Side-chain changes in an antibody against an Hsp90 activator homologue

The target is Activator of Hsp90 ATPase homologue 1/2-like C-terminal domain-containing protein.

Target sequence: MEKIEHINYIKSPIATVYKTLTTQDGLHDVWTTELIVKPEVGFINEFDFGDNDTTKMKIVELSSNKRILWECVDSDPEWIGTKISFDLTEKNGVTAVVLKHFDWRELTEFYQWCNYNWAMFLLSLKSHCEDGEGTPYQKRKF

Starting antibody Fv, with heavy (HC) and light (LC) chains each numbered sequentially: VH: QVQLVQSGAEVKKPGASVKVSCKAFGYDFTNYLIHWVRQAPGQGLEWVGWINPGSGVTNYAQKFQGRVTMTRDTSISTAYMELSRLRSDDTAVYYCARSKPYKYRFPIWGQGTMVTVSS VL: DIQMTQSPSSVSASVGDRVTIACRASESVGLYVNWYQQRPGKAPQLLIYAASKLMSGVPSRFSGSGSGTDFTLTINSLQPEDFATYYCQQGRRDPLTFGGGTKLEIK

All structures here are computed, and the binding outcomes are predictions drawn from them, not measurements.

1. HC P101, in CDR-H3, rests against target W113. What's the likely effect of changing P to A at position 101? Prediction: Likely a loss in binding, so the starting design remains the incumbent. The variant cannot be placed reliably on the target, leaving its contacts unknown. Alanine may offer too little nonpolar surface to the tryptophan.

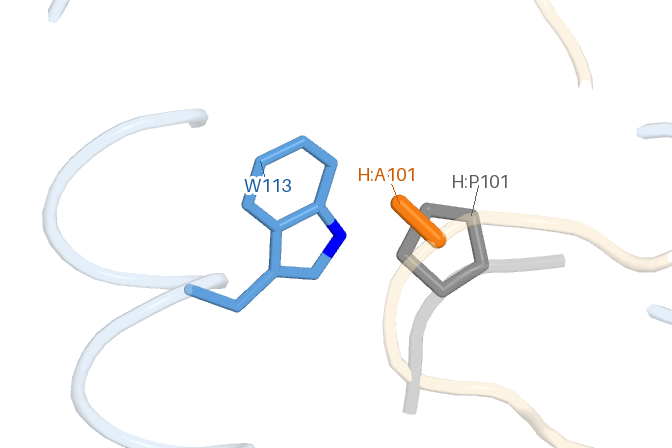
HC P to A at position 101 beside target W113, with the old side chain gray, the new one orange and the target blue. In every panel, a dashed line is a polar contact in that particular model; the description keeps to bonds found in a majority of the models.

2. LC D94, in CDR-L3, has no lasting contact with the target. How is the favourability of binding affected by D to L at position 94? Prediction: It goes up, and this variant becomes the incumbent. Leucine makes no lasting contact either, so contacts do not explain the gain. Removing a negative charge may suit this largely acidic site.

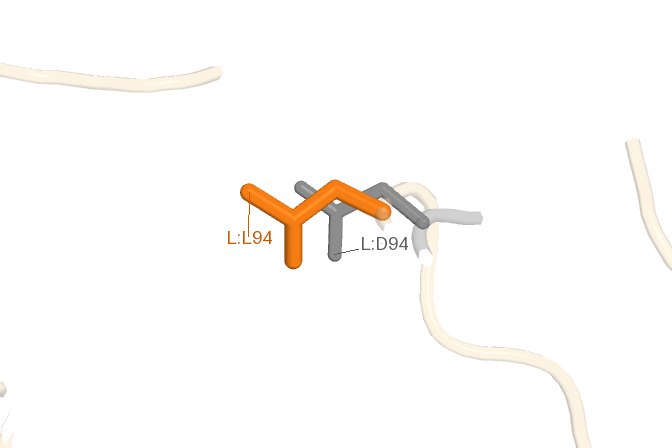
LC D to L at position 94, with no target residue near enough to show.

3. LC R92, in CDR-L3, forms salt bridges with target E78 and E106. Does R to T at position 92 damage binding? Prediction: It does; binding suffers. Threonine keeps no regular hold on the target, probably because it is short and uncharged where the glutamates favor a long, positive partner.

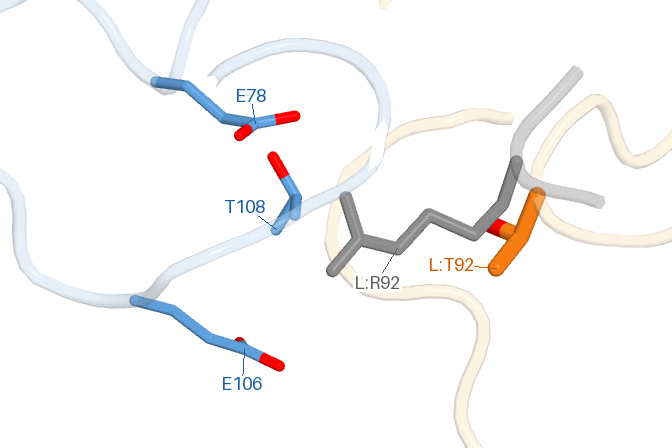
LC R to T at position 92, with target E78, E106 and T108.

4. HC N31, in CDR-H1, hydrogen-bonds to the backbone of target R140 and lies against target F142. Would N to D at position 31 tighten or loosen the grip? Prediction: Loosen it. Aspartate only grazes target R140, K141 and F142. Hydrogen bonds from HC T30 to target K141 and from HC K100 to the target G50 backbone also disappear. A plausible cause is that aspartate, unlike asparagine, cannot donate a hydrogen bond to a backbone carbonyl.

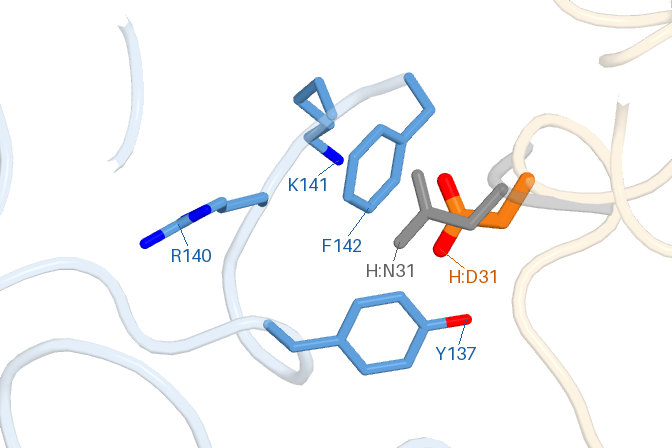
HC N to D at position 31, with target Y137, R140, K141 and F142.

5. HC R105, in CDR-H3, hydrogen-bonds to the backbone of target N52. Does R to H at position 105 help or harm binding? Prediction: It harms. Histidine merely brushes target D51. Also lost are the links from HC T30 to target K141, HC K100 to target G50, and LC R92 to target E78. The shorter, mostly neutral ring may let the interface shift.

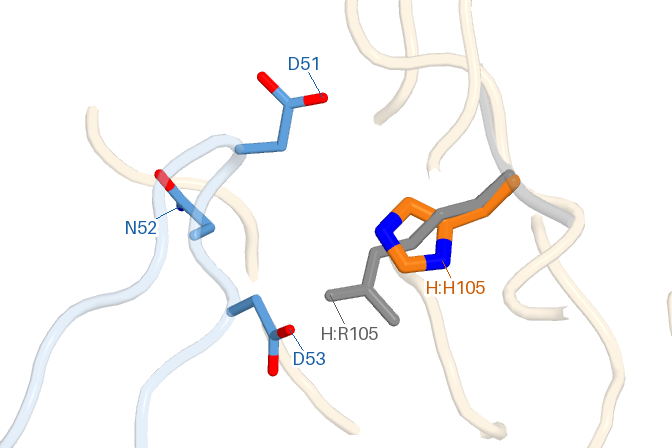
HC R to H at position 105, with target D51, N52 and D53.

6. HC N52, in CDR-H2, does not consistently touch the target. What's the likely effect of N to Q at position 52? Prediction: Likely a gain in binding, and the change joins LC L94 in the incumbent. Glutamine also lacks a consistent contact, but HC Y102 now meets target F110. The benefit may be indirect, through a small adjustment of neighboring loops.

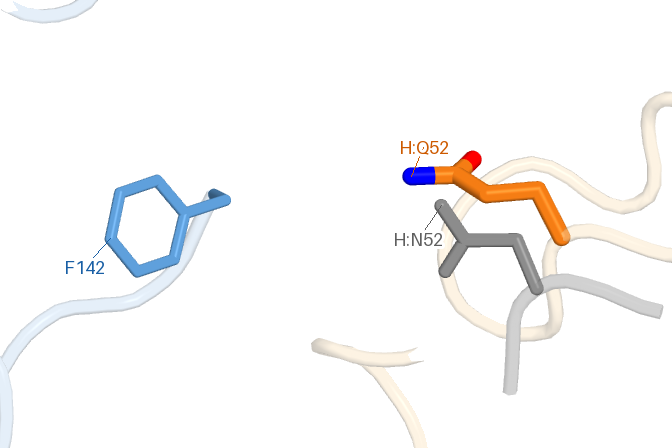
HC N to Q at position 52, with target F142.

7. LC Y32, in CDR-L1, lies across target D76, P77 and E78 and hydrogen-bonds to the acidic residues. How does Y to H at position 32 affect the favourability of binding? Prediction: It goes down. Histidine still touches target P77 and E78 but makes no hydrogen bonds to them or to D76, which HC K103 now touches. Tyrosine's reach and hydroxyl probably fit this patch better.

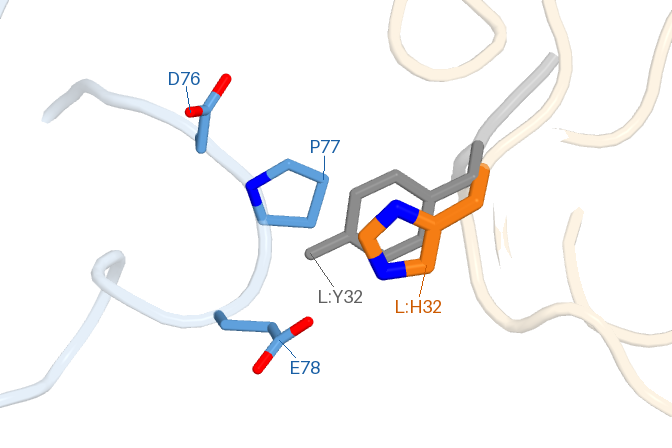
LC Y to H at position 32, with target D76, P77 and E78.

8. HC R98, at the base of CDR-H3, forms a salt bridge with target D51. Does R to K at position 98 damage binding? Prediction: It does; binding weakens. Lysine keeps the salt bridge, so the contacts alone do not account for the loss. Arginine's flat guanidinium group may meet the carboxylate with better geometry.

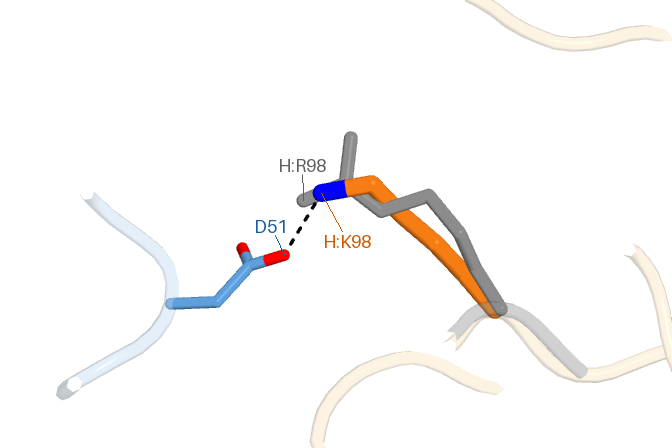
HC R to K at position 98, with target D51.

9. The incumbent still pairs HC R98 with target D51. Would R to P at position 98 tighten or loosen the grip? Prediction: Loosen it greatly. Proline has no stable target contact, HC Y32 loses its hydrogen bond to target Y137, and HC P107 leaves target D51. A salt bridge gained between HC K103 and target D76 does not compensate. Beyond removing the charge, proline likely distorts the loop's base.

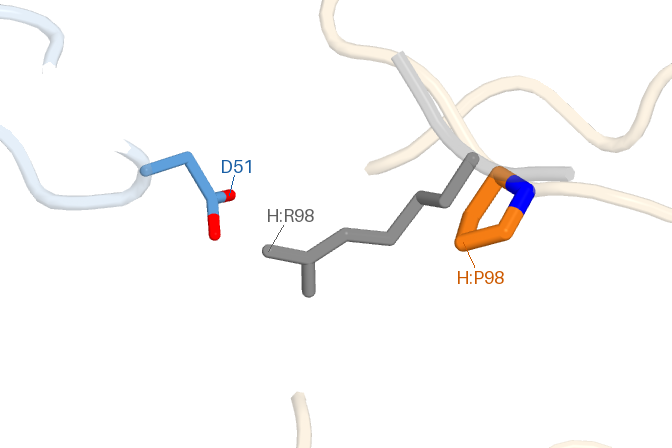
HC R to P at position 98, with target D51.

10. HC P101 sits against target W113. Does P to F at position 101 help or harm binding? Prediction: It helps, and the change is carried forward with LC L94 and HC Q52. Phenylalanine contacts the same tryptophan. Taken with the alanine variant, this suggests that a broader nonpolar face suits the indole ring.

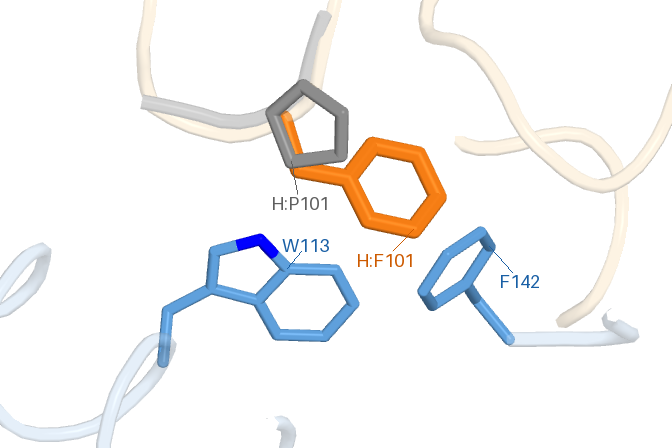
HC P to F at position 101, with target W113 and F142.

11. LC S56, in CDR-L2, hydrogen-bonds through its backbone to target N52. What's the likely effect of S to T at position 56? Prediction: Likely no real change, so the incumbent keeps serine. Threonine retains the backbone bond and adds a side-chain bond to target N52, while LC Y32 gains a bond to the target E78 backbone. Such bonds may do little more than replace those made with water.

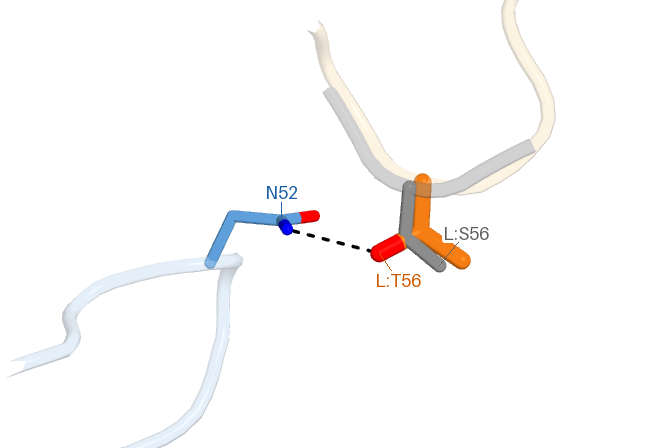
LC S to T at position 56, with target N52.

12. HC K103, in CDR-H3, lies against target D53 and F110 and forms a salt bridge with that aspartate. How is the favourability of binding affected by K to R at position 103? Prediction: It goes down. Arginine still touches target F110 but leaves D53, resting against D76 and pairing with D76 and E78. LC Y32 loses its hold on target E78, and HC K100 its bond to the target G50 backbone. Arginine seems to compete for residues the tyrosine already engages.

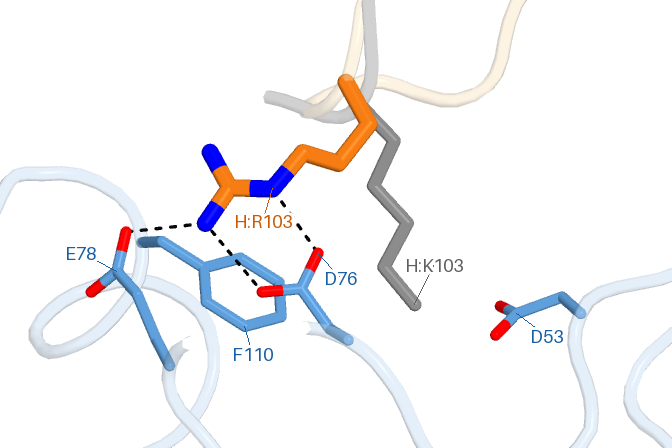
HC K to R at position 103, with target D53, D76, E78 and F110.

13. HC R98 holds target D51 through a salt bridge. Does R to Y at position 98 damage binding? Prediction: It does; binding suffers. Tyrosine touches and hydrogen-bonds to target D51, and LC S56 gains a hydrogen bond to target N52. These neutral interactions apparently cannot replace arginine's charged one.

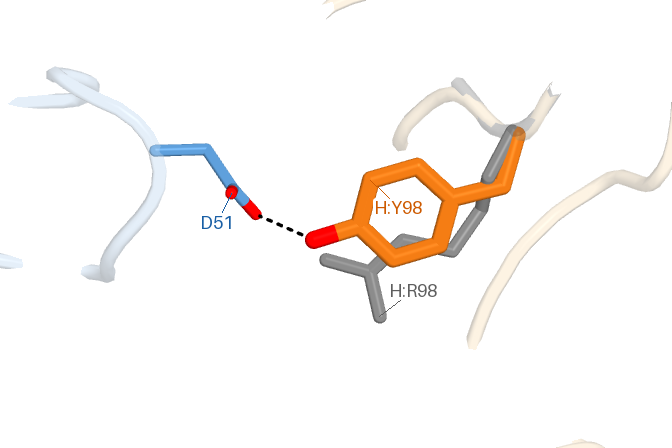
HC R to Y at position 98, with target D51.

14. With HC R98 again bridging to target D51, would R to H at position 98 tighten or loosen the grip? Prediction: Loosen it. A hydrogen bond to target D51 replaces the salt bridge. Histidine is shorter and mostly uncharged, which probably makes it a poorer partner for aspartate.

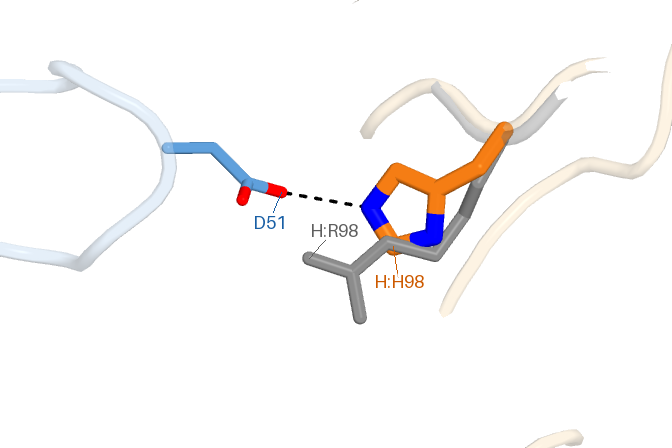
HC R to H at position 98, with target D51.

15. LC Y32 still covers target D76, P77 and E78, hydrogen-bonding to the acids. Now that HC F101 is present, does Y to H at position 32 of the LC help or harm binding? Prediction: It harms. Histidine touches only target P77. HC K103 and HC R105 gain salt bridges to target D76, but these appear not to make up for the missing tyrosine.

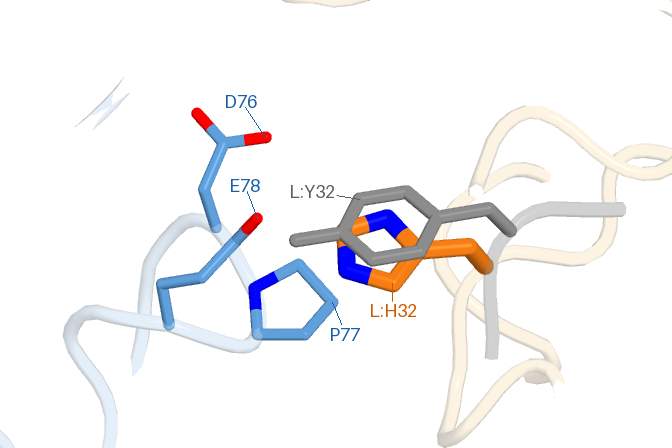
LC Y to H at position 32, with target D76, P77 and E78.

16. HC Y102, in CDR-H3, nestles against target E109, F110 and W113. What's the likely effect of Y to F at position 102? Prediction: Likely no real change, and tyrosine stays. Phenylalanine keeps contact with target E109 and W113, though not F110. The ring, more than the hydroxyl, seems to be what matters on this helix.

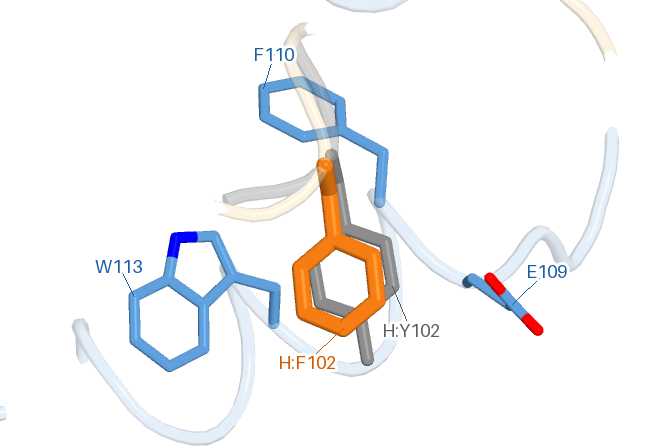
HC Y to F at position 102, with target E109, F110 and W113.

The best design combines LC D to L at position 94, HC N to Q at position 52 and HC P to F at position 101. It is predicted to bind far better than the starting design, and its interface is modelled with confidence.

Final sequence: VH: QVQLVQSGAEVKKPGASVKVSCKAFGYDFTNYLIHWVRQAPGQGLEWVGWIQPGSGVTNYAQKFQGRVTMTRDTSISTAYMELSRLRSDDTAVYYCARSKFYKYRFPIWGQGTMVTVSS VL: DIQMTQSPSSVSASVGDRVTIACRASESVGLYVNWYQQRPGKAPQLLIYAASKLMSGVPSRFSGSGSGTDFTLTINSLQPEDFATYYCQQGRRLPLTFGGGTKLEIK

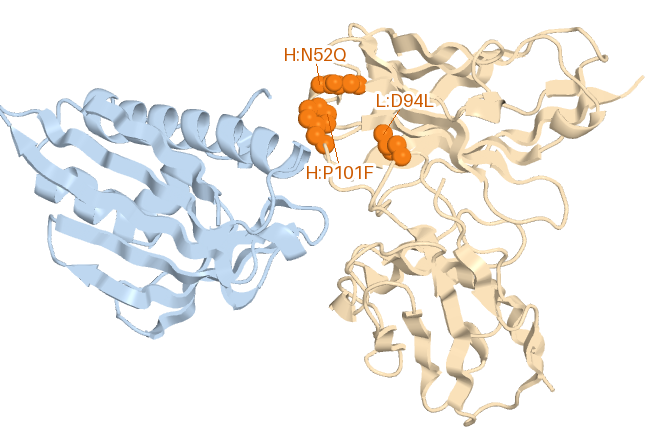
The whole final complex, with the target pale blue, the binder pale orange and the changed side chains as orange spheres.

The predictions favor a binder that meets this target's acidic residues with well-fitted positive side chains: arginine at HC 98 for target D51, lysine at HC 103 for target D53, and arginine at LC 92 for target E106. Arginine is also preferred to histidine at HC 105. HC K100, LC K53 and HC D28 form modelled salt bridges with target D53, D74 and K141 respectively, though no variant tests them.

They also favor aromatic rings against target W113, with phenylalanine at HC 101 and either tyrosine or phenylalanine at HC 102. Tyrosine suits LC 32, spanning target D76 to E78, and asparagine suits HC 31, beside the target R140 backbone. Leucine at LC 94 and glutamine at HC 52 are predicted to help without lasting contacts of their own.

The changes to avoid, on these predictions, are proline at HC 98 above all, then neutralizing the tested arginines, alanine at HC 101, histidine at LC 32 and aspartate at HC 31. Even swapping lysine and arginine at HC 98 or HC 103 lowers predicted binding, which suggests that shape and reach matter along with charge.